# Changing a minibinder against a bacterial DUF3024 domain-containing protein

Target, a bacterial DUF3024 domain-containing protein: MLTQQRADQLIKLAKEALARECVTWQENQRQEEMVIAVEDRGMQFLFSMKRNPHEITAQLRTRDRHIPLARIDNAAQHVNPDGNVLRGPHLHWYREGEGLAWAEAIDWYDVARPMDTLVKFLDLIGTRFPAGLQEALL

Starting binder: QLNSNLSAEFFEEVANFIEKVIGFLSGDATRYKDPDGNIIIFPTNQAQADYFAENPEAAVFLLEQLLETDDLFETDREVAEEFLREFRQ

The two are predicted to dock like this:
């Protein structure tokens, strides 16, 4: 339960993954990293990611109360609350009282370039991996 | 048989949790399939929370289904089990 102003603030905060070593992004595995706001270590988040040759899914949520703030995915069809139908990759932003029900189409999502896709999403949610993040080759 | 003293905030937390887990696992958390196979569409997170408040057995069913999968992060498993304990007090 976040006001829209608070959620927008949390999304924009500069954040760092707590991983002390380079994170290797494996194919066909669900991976999750603890993330904190740079300005306040008590503001904690979870960043979840998975990929395979056909999909990339990544999500940021608050650690407390499990509030999803943003997600990218390419589920075949998504219907927004206003009835608009999205086909193809999309990005969900938190809306007060509606969670992640709303999505917008995105043109930078490419399953053939998973690191480019993930880095773009991380940039939009103000998140970096100080020890590095790399794609597993196998 | 289920706990009748659960707050509106509790049901909002359950809906938030279910939305983030199912959204991450399947990419679409707006569809609920009840035990009878009917598909219920929740256009908003608040509609889902309101539905669970009126139909707590639906929330229990979903949480139990999540616990049957091997794909759940251990921290999410612990949260789902805690919610079920609250429902069953």
């Amino acid at each position: 339960m976040l006001t829209q102003q608070r959620a927008d603030q949390l999304i924009k905060l500069a954040k760092e993954a707590l991983a002390r070593e380079c994170v290797t992004w494996q194919e066909n595995q669900r991976q999750e990293e603890m993330v904190i706001a740079v300005e306040d270590r008590g503001m904690q988040f979870l960043f979840s990611m998975k990929r395979n040759p056909h999909e990339i899914t990544a999500q940021l949520r608050t650690r407390d109360r499990h509030i999803p703030l943003a997600r990218i995915d390419n589920a075949a069809q998504h219907v927004n609350p206003d009835g608009n139908v999205l086909r193809g990759p999309h990005l969900h932003w938190y809306r007060e009282g509606e969670g992640l029900a709303w999505a917008e189409a995105i043109d930078w999502y490419d399953v053939a370039r998973p690191m480019d896709t993930l880095v773009k999403f991380l940039d939009l949610i103000g998140t970096r991996f100080p020890a590095g993040l790399q794609e597993a080759l196998l | 048989q289920l706990n009748s003293n659960l707050s509106a905030e509790f049901f909002e937390e359950v809906a938030n949790f279910i939305e983030k887990v199912i959204g991450f696992l399947s990419g679409d958390a707006t569809r609920y399939k009840d035990p009878d196979g009917n598909i219920i569409i929740f256009p908003t997170n608040q509609a889902q929370a309101d539905y669970f408040a009126e139909n707590p057995e639906a929330a229990v069913f979903l949480l139990e289904q999540l616990l049957e999968t091997d794909d759940l992060f251990e921290t999410d498993r612990e949260v789902a089990e805690e919610f079920l304990r609250e429902f069953r007090q």

Every structure and binding outcome here is a computed prediction, not a measurement.

## Step 1: F17Y, R31T and T69D

Binder Phe17, in helix 1, rests against target His66, while binder Arg31 (strand 1) and Thr69 (a loop) make no lasting contact. What these changes do, basically, is boost predicted binding, and all three enter the incumbent, the best design so far.

Tyr17 only grazes target His66. Asp69 takes over binder Asp71's salt bridge to target Arg30, and binder Thr75 gains a hydrogen bond to target Arg61. No single change can be credited from this comparison.

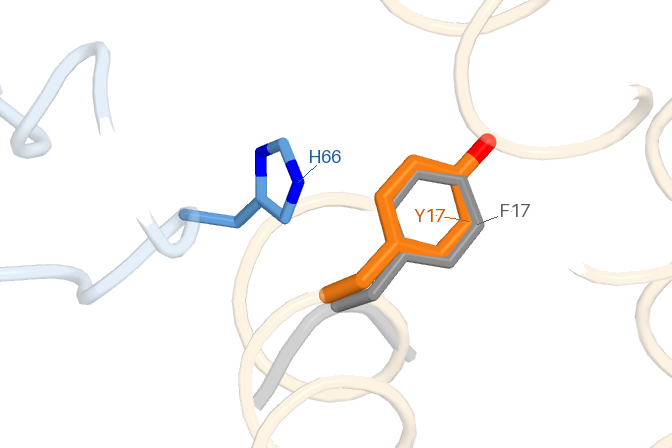
F17Y beside target His66, with the old side chain gray, the new one orange and the target blue. Only one of the repeated predictions is pictured each time, with dashes for its possible hydrogen bonds; some don't hold up in repeat predictions, and the text doesn't count them.

## Step 2: Y17F

This change removes the hydroxyl from binder Tyr17, which brushes target His66. The outcome is a large loss of predicted binding, so Tyr17 stays. The variant cannot be placed reliably on the target. The hydroxyl appears important in this sequence, though the contacts do not show why.

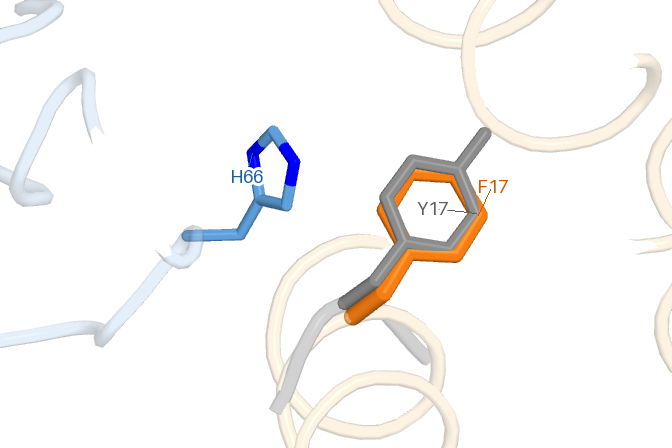
Y17F beside target His66.

## Step 3: N16D, Y17T and L25G

In binder helix 1, Asn16 skims target Met1 and Arg65 through Pro68, and Tyr17 grazes His66. Binder Leu25 lies against target Arg30 and hydrogen-bonds through its backbone to Lys50.

Predicted affinity goes sharply down, and the incumbent stands. No dependable bound arrangement emerges. Glycine may loosen the helix, but the three effects cannot be separated.

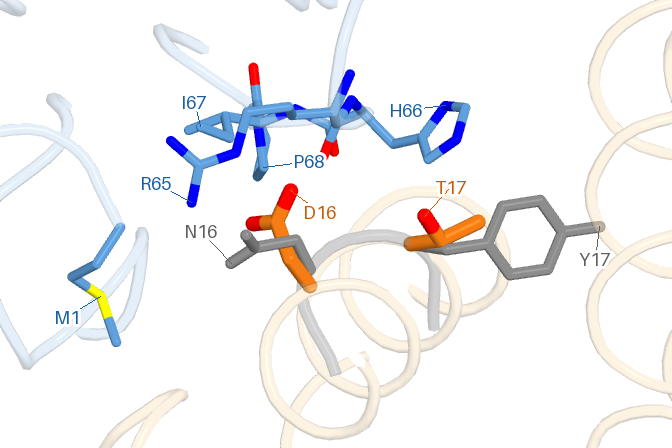
N16D and Y17T laid onto the earlier design's pose, near target Met1, Arg65, His66, Ile67 and Pro68.

## Step 4: K20D

Binder Lys20, in helix 1, presses against target Pro68 and the similarly positive Arg61, while its backbone hydrogen-bonds to Gln59. Predicted affinity shows no real departure from the incumbent, which is retained.

Asp20 keeps only the Pro68 contact. Binder Asp76 gains a hydrogen bond to target His66, but binder Glu19 loses its hold on target Gly99 and Leu100. Lost contacts may cancel any relief from charge repulsion.

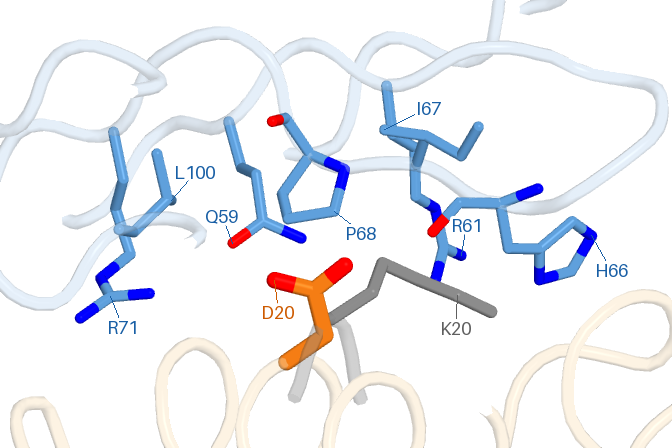
K20D among target residues including Gln59, Arg61, Pro68 and Leu100.

## Step 5: Y17F, P56A and T75S

Binder Tyr17 brushes target His66, binder Pro56 (helix 3) has no stable contact, and binder Thr75 (helix 4) hydrogen-bonds to target Glu32 and Arg61. With these changes, computed affinity falls far below the incumbent's, and none is kept.

The binding position again becomes uncertain. Y17F did that alone in step 2, so the other two need not be harmful.

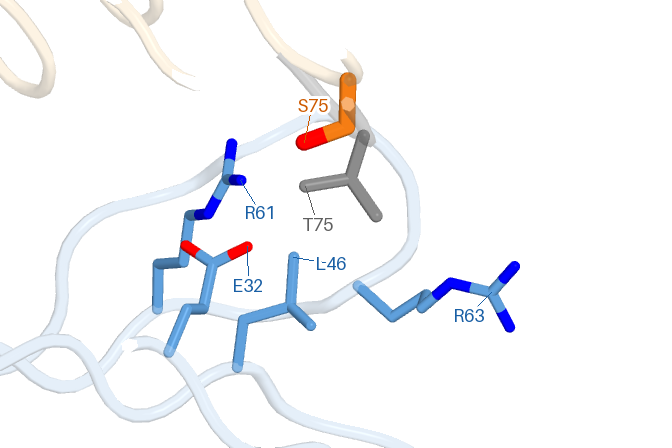
T75S near target Glu32, Leu46, Arg61 and Arg63.

## Step 6: K20A

Binder Lys20 still contacts target Gln59, Arg61 and Pro68. What K20A does is boost predicted binding greatly, making this the incumbent.

Ala20 preserves both the Gln59 backbone bond and the Pro68 packing. Binder Glu13 now meets target Arg65, although the binder loses Phe73's contact with target Ser48 and Thr75's bond to target Arg61. Small, helix-friendly alanine probably removes the repulsion without the disturbance that aspartate brings.

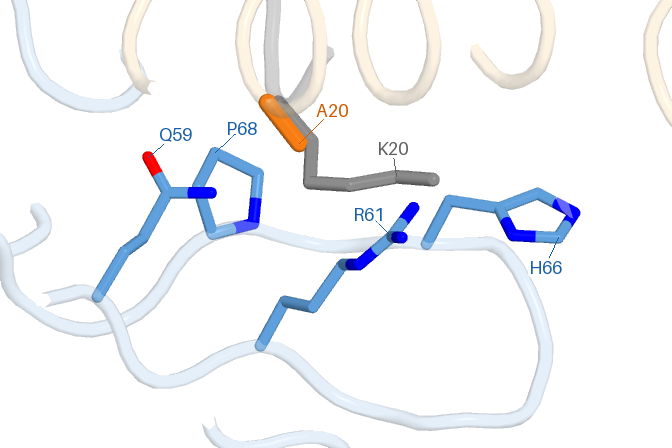
K20A with target Gln59, Arg61, His66 and Pro68.

## Step 7: E19Q, L72V and D76L

Binder Glu19 (helix 1) nestles against target Pro68, Gly99 and Leu100, hydrogen-bonding to the Leu100 backbone. Binder Leu72 (a loop) grazes target Arg30, and binder Asp76 (helix 4) forms a salt bridge with target Arg61, close to the negative Glu32. The outcome is a large predicted loss of binding, and the variant is dropped.

Gln19 retains only glancing contacts, Val72 still grazes Arg30, and Leu76 touches Arg61 without pairing charges. Losing these polar links plausibly outweighs gains elsewhere, including a salt bridge from binder Glu13 to target Arg65.

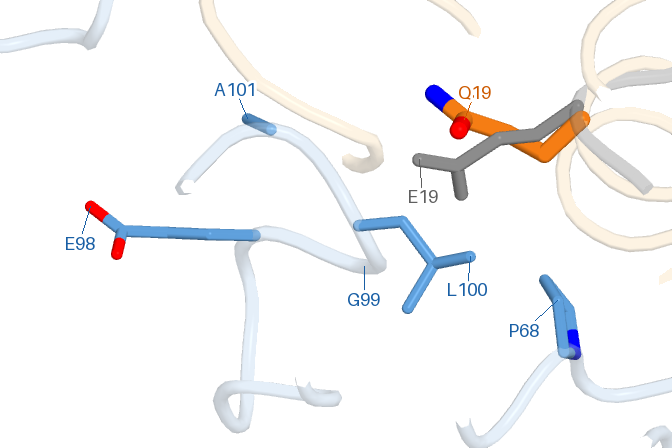
E19Q beside target Pro68 and Glu98 through Ala101.

## Step 8: I41T

Binder Ile41, in strand 2, has no persistent target contact. Predicted affinity reads essentially flat, and the incumbent stays. Threonine makes no lasting contact either, which likely explains the indifference.

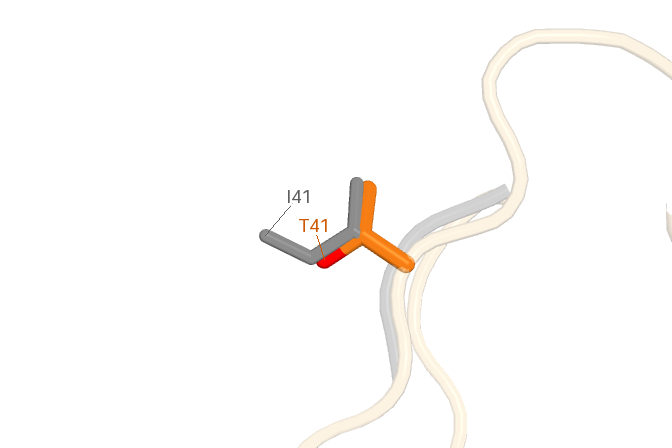
I41T, with no target residue close enough to draw.

## Step 9: L72Y

Binder Leu72 lightly touches target Arg30 from its loop. Modeled affinity declines from the incumbent's, so leucine remains. Aromatic rings can stack against arginine, but Tyr72 also just grazes it, and the contacts leave the decline unexplained.

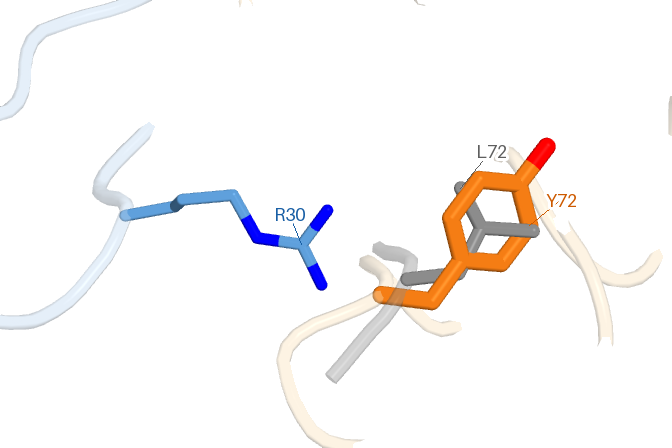
L72Y beside target Arg30.

## Step 10: T75S

Binder Thr75 now only skims target Glu32. With T75S on the binder, predicted affinity roughly matches the incumbent's, and threonine is retained. Ser75 hydrogen-bonds to Glu32, but such a bond may merely replace one to water.

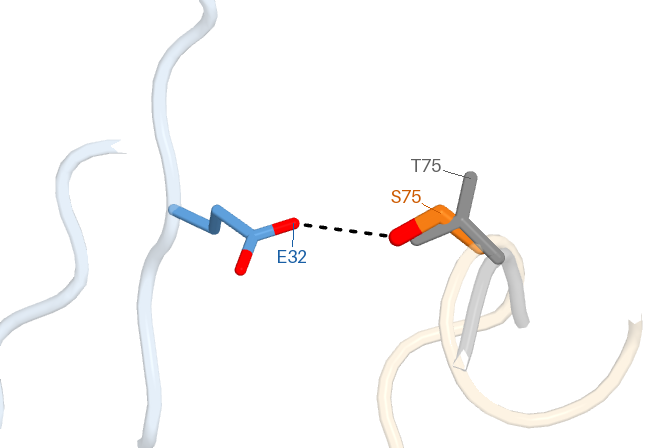
T75S beside target Glu32.

## Step 11: E12T

Binder Glu12, in helix 1, brushes target Met1. What E12T does, basically, is leave predicted binding as it was, and it is not adopted. Thr12 has no regular partner on the target, suggesting that the old contact contributes little.

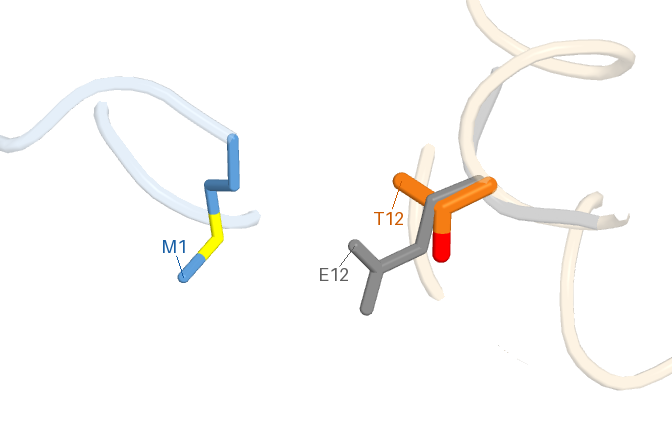
E12T near target Met1.

## Step 12: A29G

Binder Ala29 sits in a loop without sustained target contact. The outcome of A29G is a gain in predicted binding, and the variant becomes the incumbent.

Gly29 also stays off the target, but nearby binder Gly27 gains a backbone hydrogen bond to target Arg71. Glycine allows backbone angles that alanine disfavors, which may let the loop settle within reach.

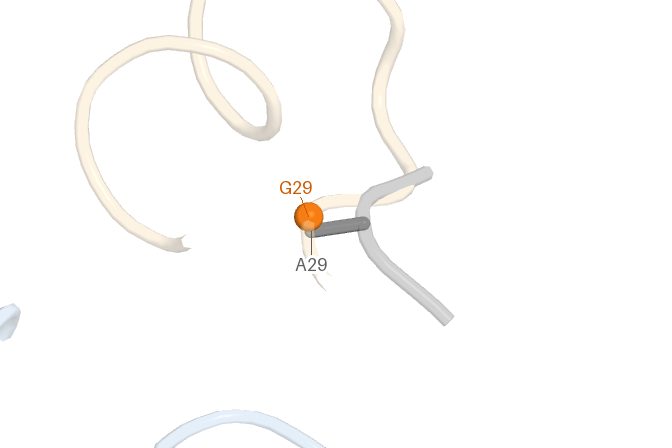
A29G, with no target residue near enough to show.

## Step 13: Y17F

In this incumbent, binder Tyr17 rests against target His66. Predicted affinity comes out about level, and tyrosine stays.

Phe17 packs against the same histidine, so the ring seems sufficient here. Compare step 2: K20A and A29G have arrived since, and may secure the interface enough to make the hydroxyl dispensable. A change's effect depends on the surrounding sequence.

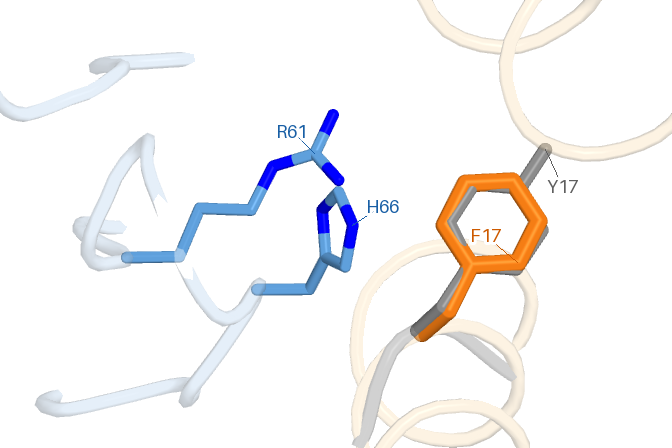
Y17F with target Arg61 and His66.

## Step 14: N45R

Binder Asn45, in helix 2, grazes target Glu98 and Gly99. Computed affinity hardly departs from the incumbent's, and the change is set aside.

Arg45 lies along target Gly97 through Gly99 and makes a backbone-to-backbone hydrogen bond with Gly97. However, binder Asn16, Glu19 and Thr44 lose packing against target Ile67, Gly99 and Glu98, respectively, so gains and losses probably balance.

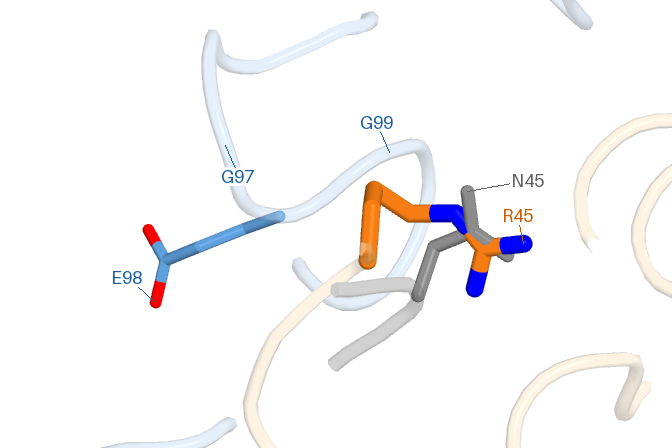
N45R beside target Gly97, Glu98 and Gly99.

## Step 15: N16D, G23Q and T75I

Binder Asn16 leans on target Ile67, binder Gly23 (helix 1) skims target Gln59 and Arg71, and binder Thr75 brushes target Glu32. With these changes, predicted affinity drops far below that of the incumbent, which stands.

Asp16 and Gln23 make only faint contacts, while Ile75 meets target Leu46. Backbone bonds from binder Gly27 and Asp71 to target Arg71 and Arg30, respectively, disappear. This suggests a poorer overall fit, without identifying which change is responsible.

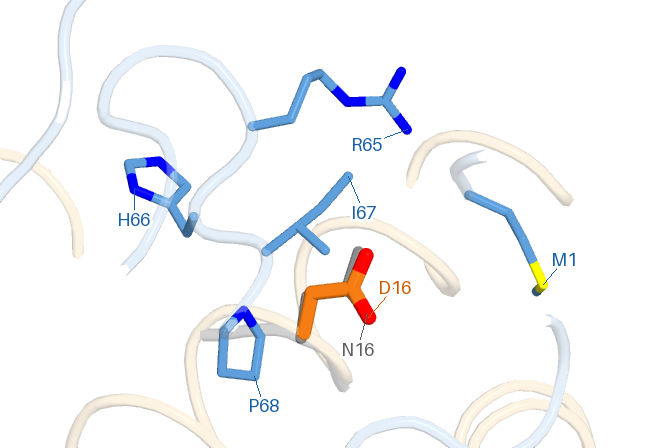
N16D near target Met1 and Arg65 through Pro68.

## Step 16: Q46I

Binder Gln46, in helix 2, just reaches target Met1 and Gly97. What Q46I does is leave predicted binding about where it was, so it is not carried forward.

Ile46 sits against both residues, and binder Asn45 gains a hydrogen bond to the target Gly99 backbone. As in step 14, extra contact from helix 2 seems to offer little net benefit.

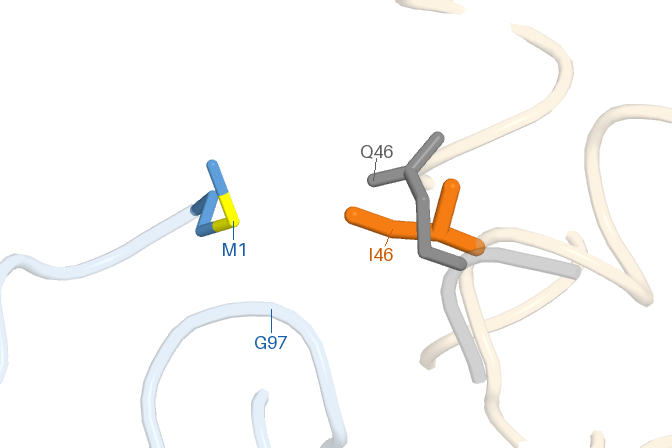
Q46I with target Met1 and Gly97.

## The final design and what the target wants

The best design carries F17Y, K20A, A29G, R31T and T69D. It has a confidently modeled interface and is predicted to bind far better than the start.

Final binder: QLNSNLSAEFFEEVANYIEAVIGFLSGDGTTYKDPDGNIIIFPTNQAQADYFAENPEAAVFLLEQLLEDDDLFETDREVAEEFLREFRQ

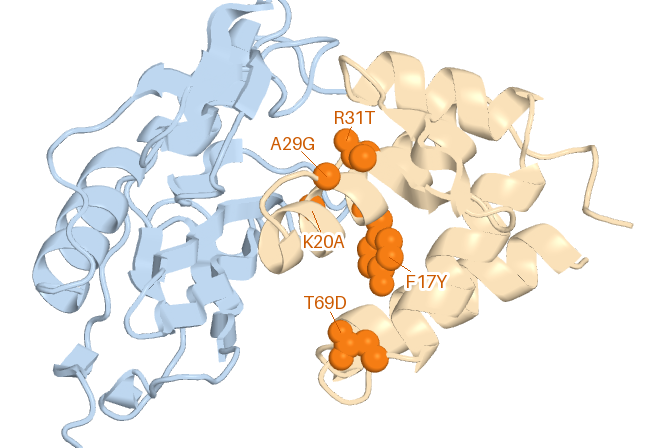
The final complex, with the target pale blue, the binder pale orange and side chains that differ from the start as orange spheres.

The predictions favor an interface built on binder helix 1. Aromatic Phe24 covers target Arg30, Ser48 through Lys50, Thr57 and Gln59, and the backbones of binder Phe24 and Leu25 bond to target Lys50. Binder position 20 does best small and neutral beside target Arg61. Position 17 suits an aromatic ring against target His66, with tyrosine the safer choice, and glycine at position 29 appears to help the binder's loop reach target Arg71.

The favored design also places acidic binder residues Glu19, Asp69 and Asp76 at the target's Leu100 backbone, Arg30 and Arg61, respectively. Hydrophobic binder Phe73 covers target Arg30 through Glu32, and binder Val79 meets target His66. None of these is tested alone, nor is Phe24 or Leu25.

On the binder, the predictions argue against lysine or aspartate at 20, tyrosine at 72, and combined changes that strip polar anchors or disturb the face of helix 1. They give little reward for extra contacts at positions 45, 46 or 75.